# Mutating a minibinder against an acyl-CoA thioester hydrolase

The target was an acyl-CoA thioester hydrolase from Alphaproteobacteria.

Target sequence: MTERLPPLPHAAYAWHYETAPRWADSDIYGHVNNVTYLSYFDTAMNIALVEHGALDLSASASAPIGLVVQNGAQFFREITFPASLSVGVRIEAIGRTSLTWGFGLFDLGAGACAARGRIVHVYVDRASRRPTPLTAELRHCAEALFRDPANDTEETS

Starting binder: QSRFRTYTDVADYAADYLAEHGIGEGETAEELAERVIKSDPELYEYYLSTDPELLFNFVVDFVRNFFR

Every structure and outcome here was computed rather than measured.

## 1. Thr8Lys and Glu20Ala

In the binder's first helix, Thr8 lay against target Ala93 and Ser98 and hydrogen-bonded to Thr100, while Glu20 grazed target Arg130. The variant was far inferior by the score to the starting design, the first incumbent. It could not be placed reliably; lysine may have been too long for the threonine's niche.

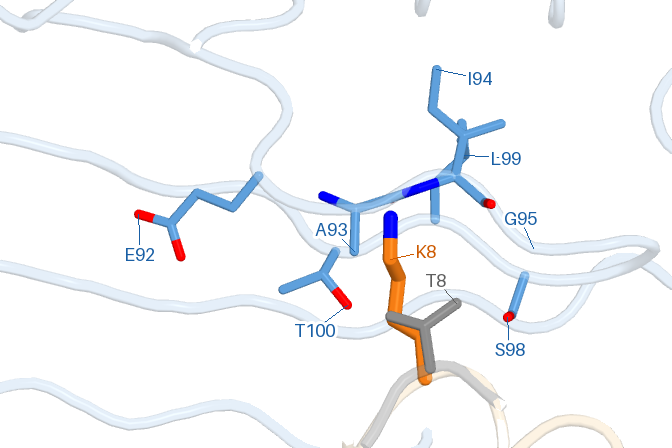
Thr8Lys overlaid on the earlier pose near target Ala93, Ser98 and Thr100, with the old side chain gray, the new orange and the target blue. The close-ups each come from a single predicted structure, whose polar contacts are dashed; the description keeps to bonds found in a majority of the models.

## 2. Ala15Arg and Leu54Ser

Binder Ala15 rested on target Val122 and Pro131; Leu54, in the fourth helix, met target Thr2 and Glu3. By the score, this pair was far inferior. No dependable pose emerged, perhaps because a large, charged arginine did not suit that nonpolar patch.

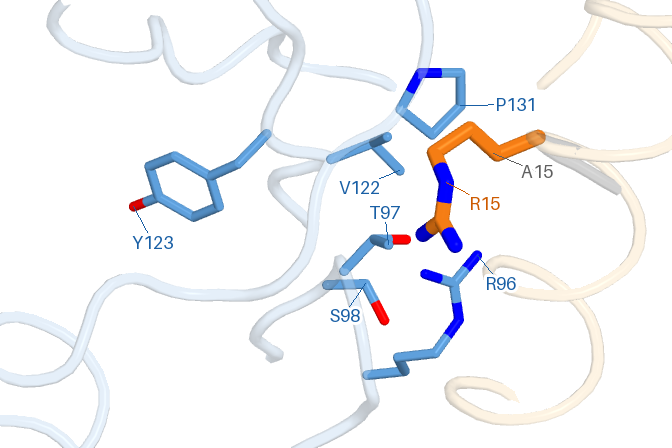
Ala15Arg overlaid on the earlier pose, near target Val122 and Pro131.

## 3. Leu54Phe and Phe62Trp

Both mutations enlarged hydrophobic binder residues: Leu54, beside target Thr2 and Glu3, and Phe62, on target Val69 and Val122. The result was far inferior by the score. Its placement was uncertain, though tryptophan may have crowded the valines.

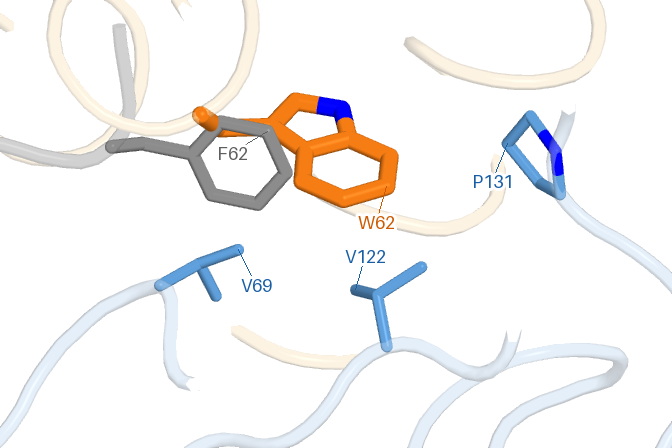
Phe62Trp near target Val69, Val122 and Pro131.

## 4. Thr8Ser and Asn65Asp

Binder Thr8 hydrogen-bonded to target Thr100, and Asn65 to the backbone of target Val69. The variant proved far inferior by the score and had no trustworthy pose. Aspartate lacks asparagine's hydrogen-bond donor and adds a charge, either of which might have hurt.

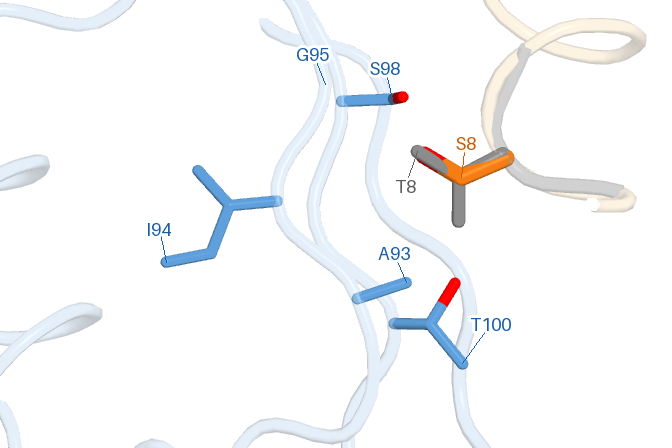
Thr8Ser overlaid on the earlier pose, near target Ala93 and Thr100.

## 5. Asp12Glu and Phe58Arg

Binder Asp12 hydrogen-bonded along the target backbone from Arg96 to Ser98, and Phe58 leaned on target Gln70. This variant was inferior by the score. Its pose was unresolved; a displaced carboxylate or lost aromatic packing could have been responsible.

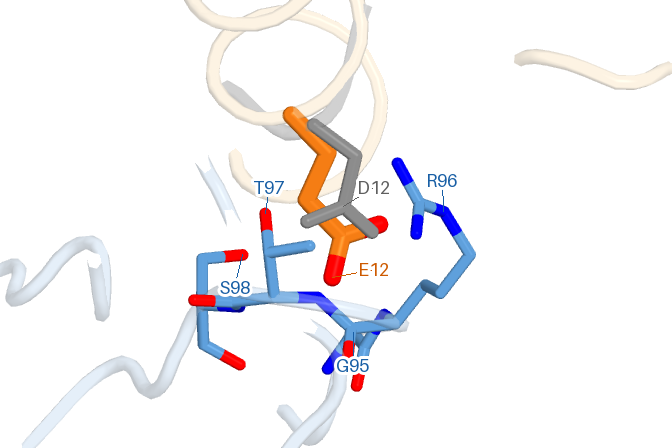
Asp12Glu overlaid on the earlier pose, near target Arg96, Thr97 and Ser98.

## 6. Thr8Gln and Asn65Ile

These mutations replaced the binder's hydrogen-bond partners for target Thr100 and the Val69 backbone, respectively. The score marked the variant as far inferior. Without a reliable pose, disruption of those bonds remained only a plausible explanation.

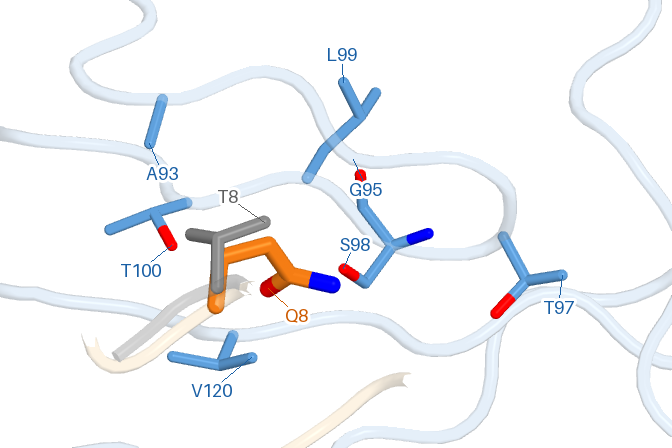
Thr8Gln overlaid on the earlier pose, near target Ser98 and Thr100.

## 7. Asp16Gly and Leu54Lys

Binder Asp16 formed a salt bridge with target Arg96, while Leu54 touched target Thr2 and Glu3. The pair was far inferior by the score, and its placement was doubtful. Glycine cannot form that bridge and may also have loosened the helix.

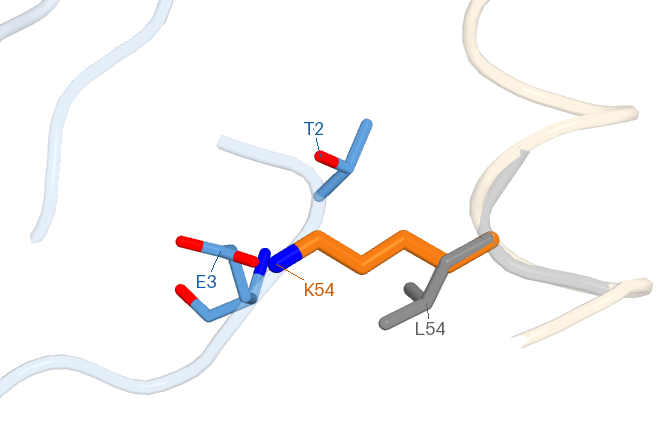
Leu54Lys overlaid on the earlier pose, near target Thr2 and Glu3.

## 8. Glu20Asp and Asp61Glu

Binder Glu20 only brushed target Arg130, and Asp61 scarcely reached target Val69 and Gln70. Superior by the score, this variant became the incumbent. Asp20 formed a salt bridge with target Arg130, while Glu61 lay against target Gln70 and hydrogen-bonded to the Asn71 backbone. With charge unchanged, the gain probably came from better positioning of one or both carboxylates.

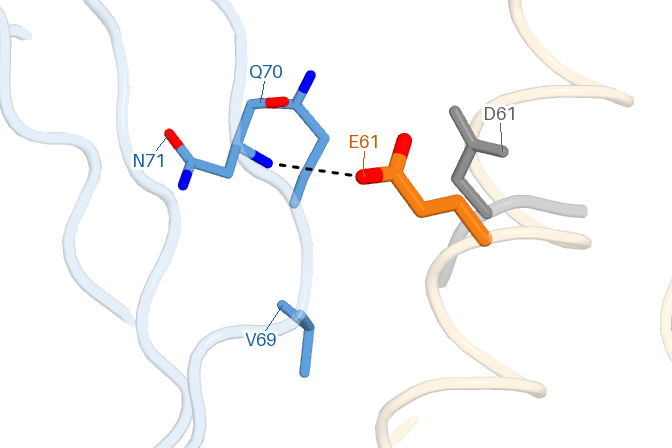
Asp61Glu near target Val69, Gln70 and Asn71.

## 9. Asp12Gln and Phe66Ile

Binder Asp12 held target Arg96, Thr97 and Ser98 through hydrogen bonds, and Phe66 rested on target Leu67. The variant was superior by the score, and both mutations were kept.

The pose shifted. Gln12 hydrogen-bonded to target Thr100, while Ile66 settled against target Val122, Val124 and Pro131, its backbone bonding to Arg129. Binder Thr8 traded target Ala93 and Thr100 for Gln70, and binder Ala15 left target Pro131. A compact, branched side chain plausibly suited the hydrophobic patch, but neither mutation was tested alone.

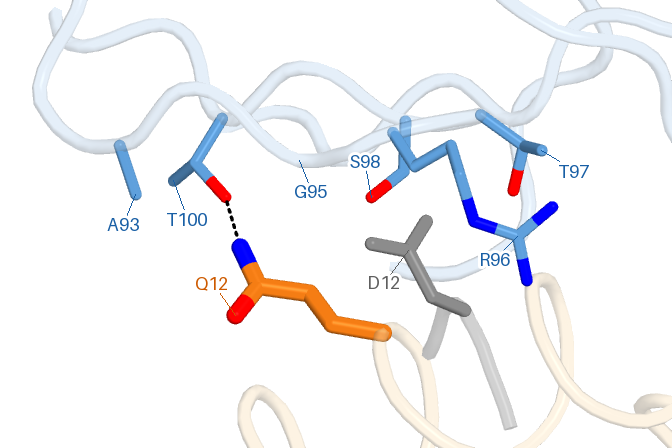
Asp12Gln near target Arg96, Ser98 and Thr100.

## 10. Ala15Ile and Phe62Met

Binder Ala15 touched target Val122, and Phe62 spanned target Val69 and Val122. By the score, the variant was far inferior. Ile15 reached target Val69, Ser98 and Val122, but Met62 kept only Val69, and hydrogen bonds from binder Asp16 to target Thr97 and binder Leu18 to target Arg130 disappeared. The added bulk may have wedged the first helix away.

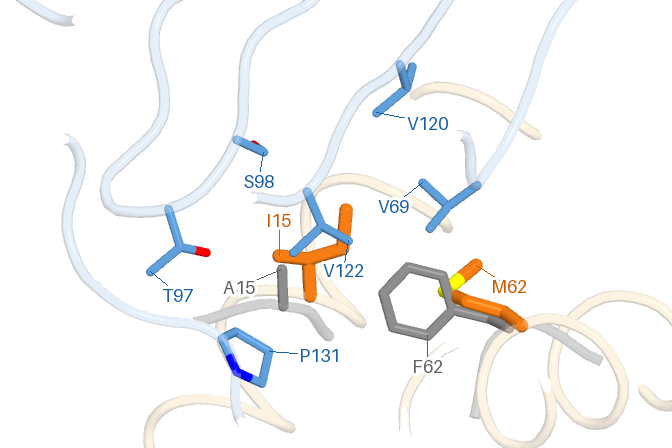
Ala15Ile and Phe62Met near target Val69, Ser98 and Val122.

## 11. Thr6Lys and Gln12Ser

Thr6, in a binder loop, skimmed target Glu3, and Gln12 hydrogen-bonded to target Thr100. The variant was comparable by the score, so the incumbent stayed. Lys6 met target Glu3 but approached the like-charged Arg118, and Ser12 bonded to target Ser98. These gains may have offset the lost contacts of binder Thr8 with target Gln70 and binder Ile66 with target Val124.

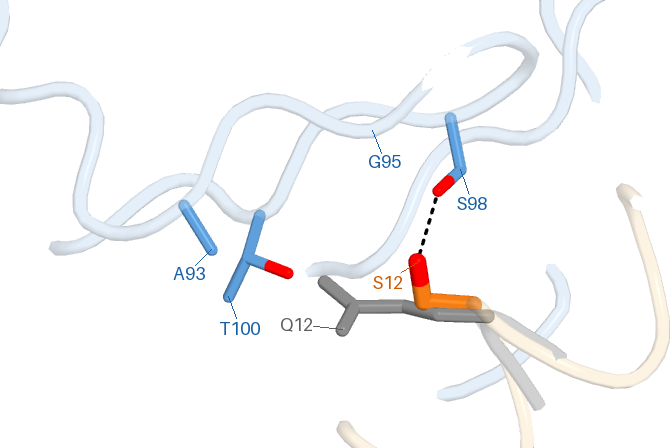
Gln12Ser near target Ser98 and Thr100.

## 12. Asp20Glu and Ile66Phe

Binder Asp20 by now formed a salt bridge with target Arg96, and Ile66 sat on target Val122, Val124 and Pro131. Restoring both starting residues was far inferior by the score. Glu20 lost the bridge; Phe66 added target Leu67 but lost the backbone bond to Arg129. Extra hydrophobic contact apparently could not replace these polar links.

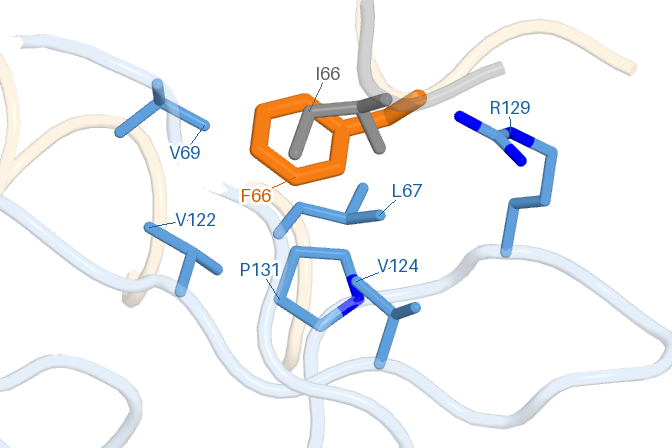
Ile66Phe near target Leu67, Val122, Val124 and Pro131.

## 13. Ala19Ser and Phe67Leu

Binder Ala19 lay on target Pro131, and Phe67 against target Arg129. This pair was inferior by the score. Ser19 added a hydrogen bond to the target's Pro131 backbone, whereas Leu67 hardly reached Arg129. The new bond may not have repaid the cost of stripping water from a hydroxyl, or the lost packing.

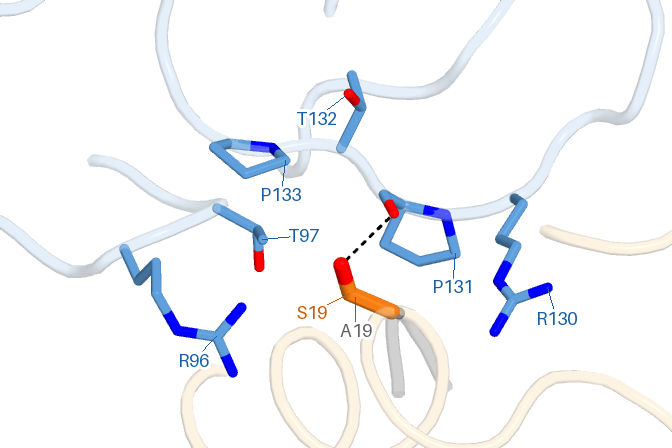
Ala19Ser near target Arg130 and Pro131.

## 14. Ala15Val and Asn65Tyr

Binder Ala15 contacted target Val122, while Asn65 hydrogen-bonded to the target's Val68 backbone and, through its own backbone, to Arg129. The variant came out far inferior by the score. No convincing pose was found; either larger side chain could have obstructed a close approach.

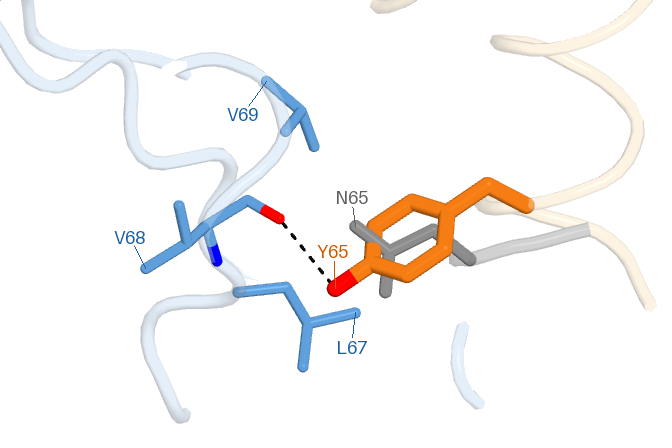
Asn65Tyr near target Leu67, Val68 and Val69.

## 15. Thr8Ser and Leu54Glu

Binder Thr8 hydrogen-bonded to target Gln70, and Leu54 no longer had a consistent partner. The variant was superior by the score and became the incumbent. Ser8 kept its bond, Glu54 touched target Met1 and bonded to its backbone, and binder Gln12 gained hydrogen bonds to target Ser98. These added polar contacts probably helped. Thr8Ser had fared differently in variant 4, suggesting that the pose or the accompanying mutation mattered.

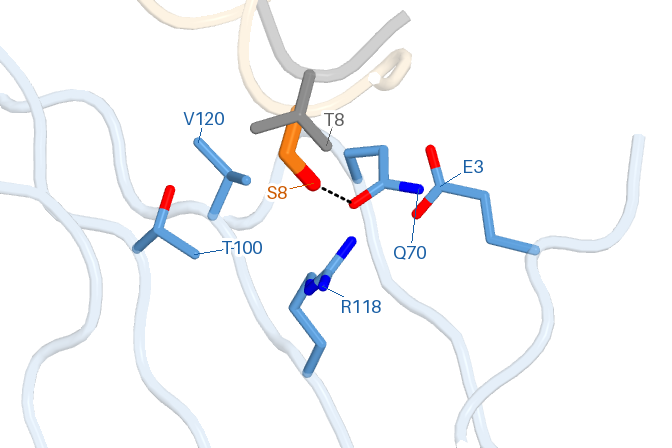
Thr8Ser near target Gln70, Thr100 and Arg118.

## 16. Ala19Leu and His21Gln

Binder Ala19 nestled against target Pro131 with its backbone bonded to Arg130, which binder His21 only grazed. By the score, the result was far inferior. Leu19 moved to target Thr97 and Pro133, Gln21 found no lasting partner, and binder residues 18 to 20 lost their backbone bonds to target Arg130. Leucine likely pushed this helical turn out of position.

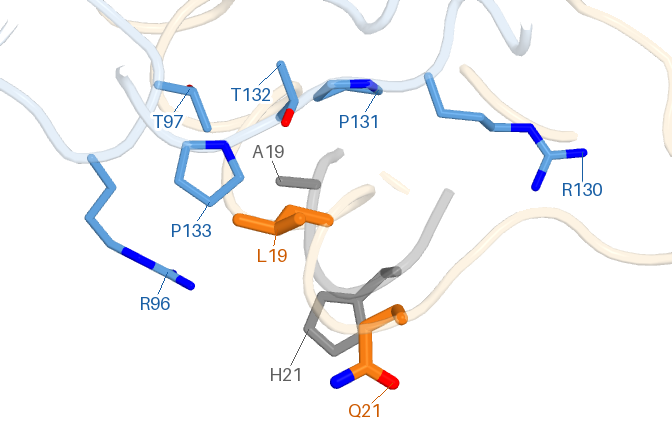
Ala19Leu and His21Gln near target Thr97, Arg130 and Pro133.

## 17. Ala15Leu and Leu18Phe

Binder Ala15 faced target Val122, and Leu18 touched target Pro131. The variant was far inferior by the score and could not be positioned with confidence. Crowding seemed likely, since every enlargement of Ala15 had fared badly, although always alongside another mutation.

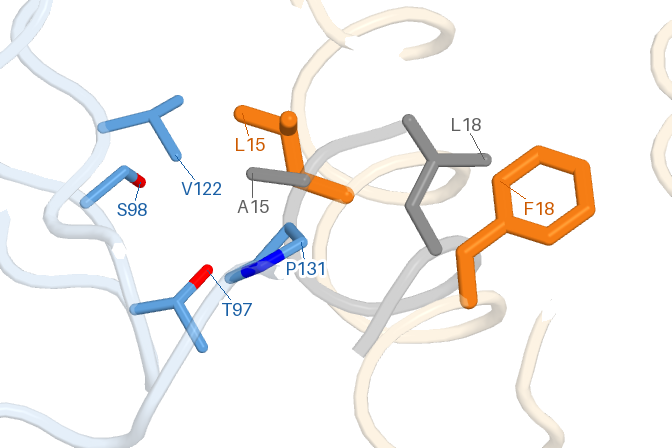
Ala15Leu and Leu18Phe near target Val122 and Pro131.

## 18. Asp20Glu and Ile66Phe

This pair recurred on the newer incumbent, where binder Asp20 engaged target Arg96 and Arg130, and Ile66 met target Val122, Pro131 and Arg129. It was again far inferior by the score. Glu20 only skimmed its arginines, and Phe66 gained target Val124 but lost the Arg129 bond. The larger residues seemingly disturbed the polar contacts.

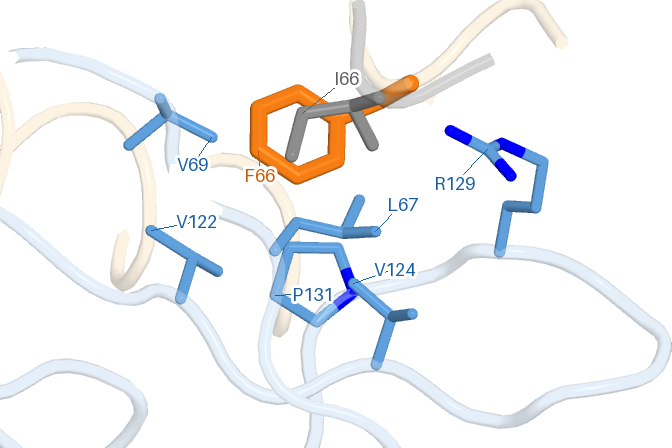
Ile66Phe near target Val122, Val124, Arg129 and Pro131.

## 19. Asn65Val and Phe67Asp

Binder Asn65 bonded to the target's Val68 backbone, and Phe67 leaned on target Arg129. The variant was about level by the score and was not kept. Val65 touched target Leu67 and retained the backbone bond to Arg129, while Asp67 had no stable contact. Binder Asp20 and Glu54 lost hydrogen bonds to target Arg130 and Met1, respectively. The contacts did not explain why these losses were tolerated.

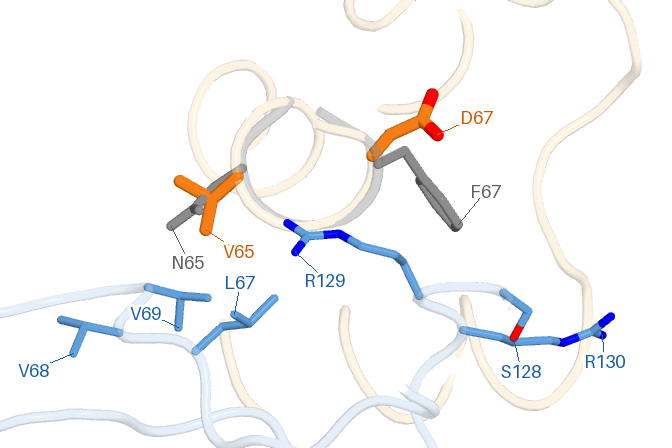
Asn65Val and Phe67Asp near target Leu67, Val68 and Arg129.

## The final design and what the target wanted

The best design was variant 15, carrying Thr8Ser, Asp12Gln, Glu20Asp, Leu54Glu, Asp61Glu and Phe66Ile. It was far superior to the start by the score, with a confidently predicted interface.

Final binder: QSRFRTYSDVAQYAADYLADHGIGEGETAEELAERVIKSDPELYEYYLSTDPEELFNFVVEFVRNIFR

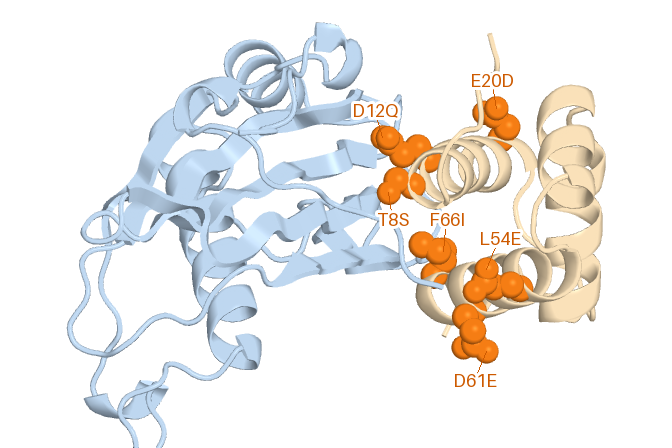
The final complex, with the target pale blue, the binder pale orange and the mutated side chains as orange spheres.

The predictions favored a closely fitted hydrophobic center: small alanines at binder positions 15 and 19, leucine at 18, phenylalanine at 62 and isoleucine at 66, together covering target Val69, Val122 and Pro131.

Around it, they favored polar side chains of suitable reach: Ser8 for target Gln70, Gln12 for target Ser98 and Thr100, Asp16 and Asp20 for the target's Arg96–Thr97 loop, and Glu54 for target Met1. The binder's backbone also held target Arg129 and Arg130, while binder positions 12, 65 and 67 tolerated some substitutions.

Because mutations came in pairs, these preferences remained inferences. The predictions argued most against enlarging binder residues 15 or 19, replacing Phe62, or restoring Glu20 and Phe66 together: added packing did not pay when it cost the polar contacts to the target's arginine-bearing loops.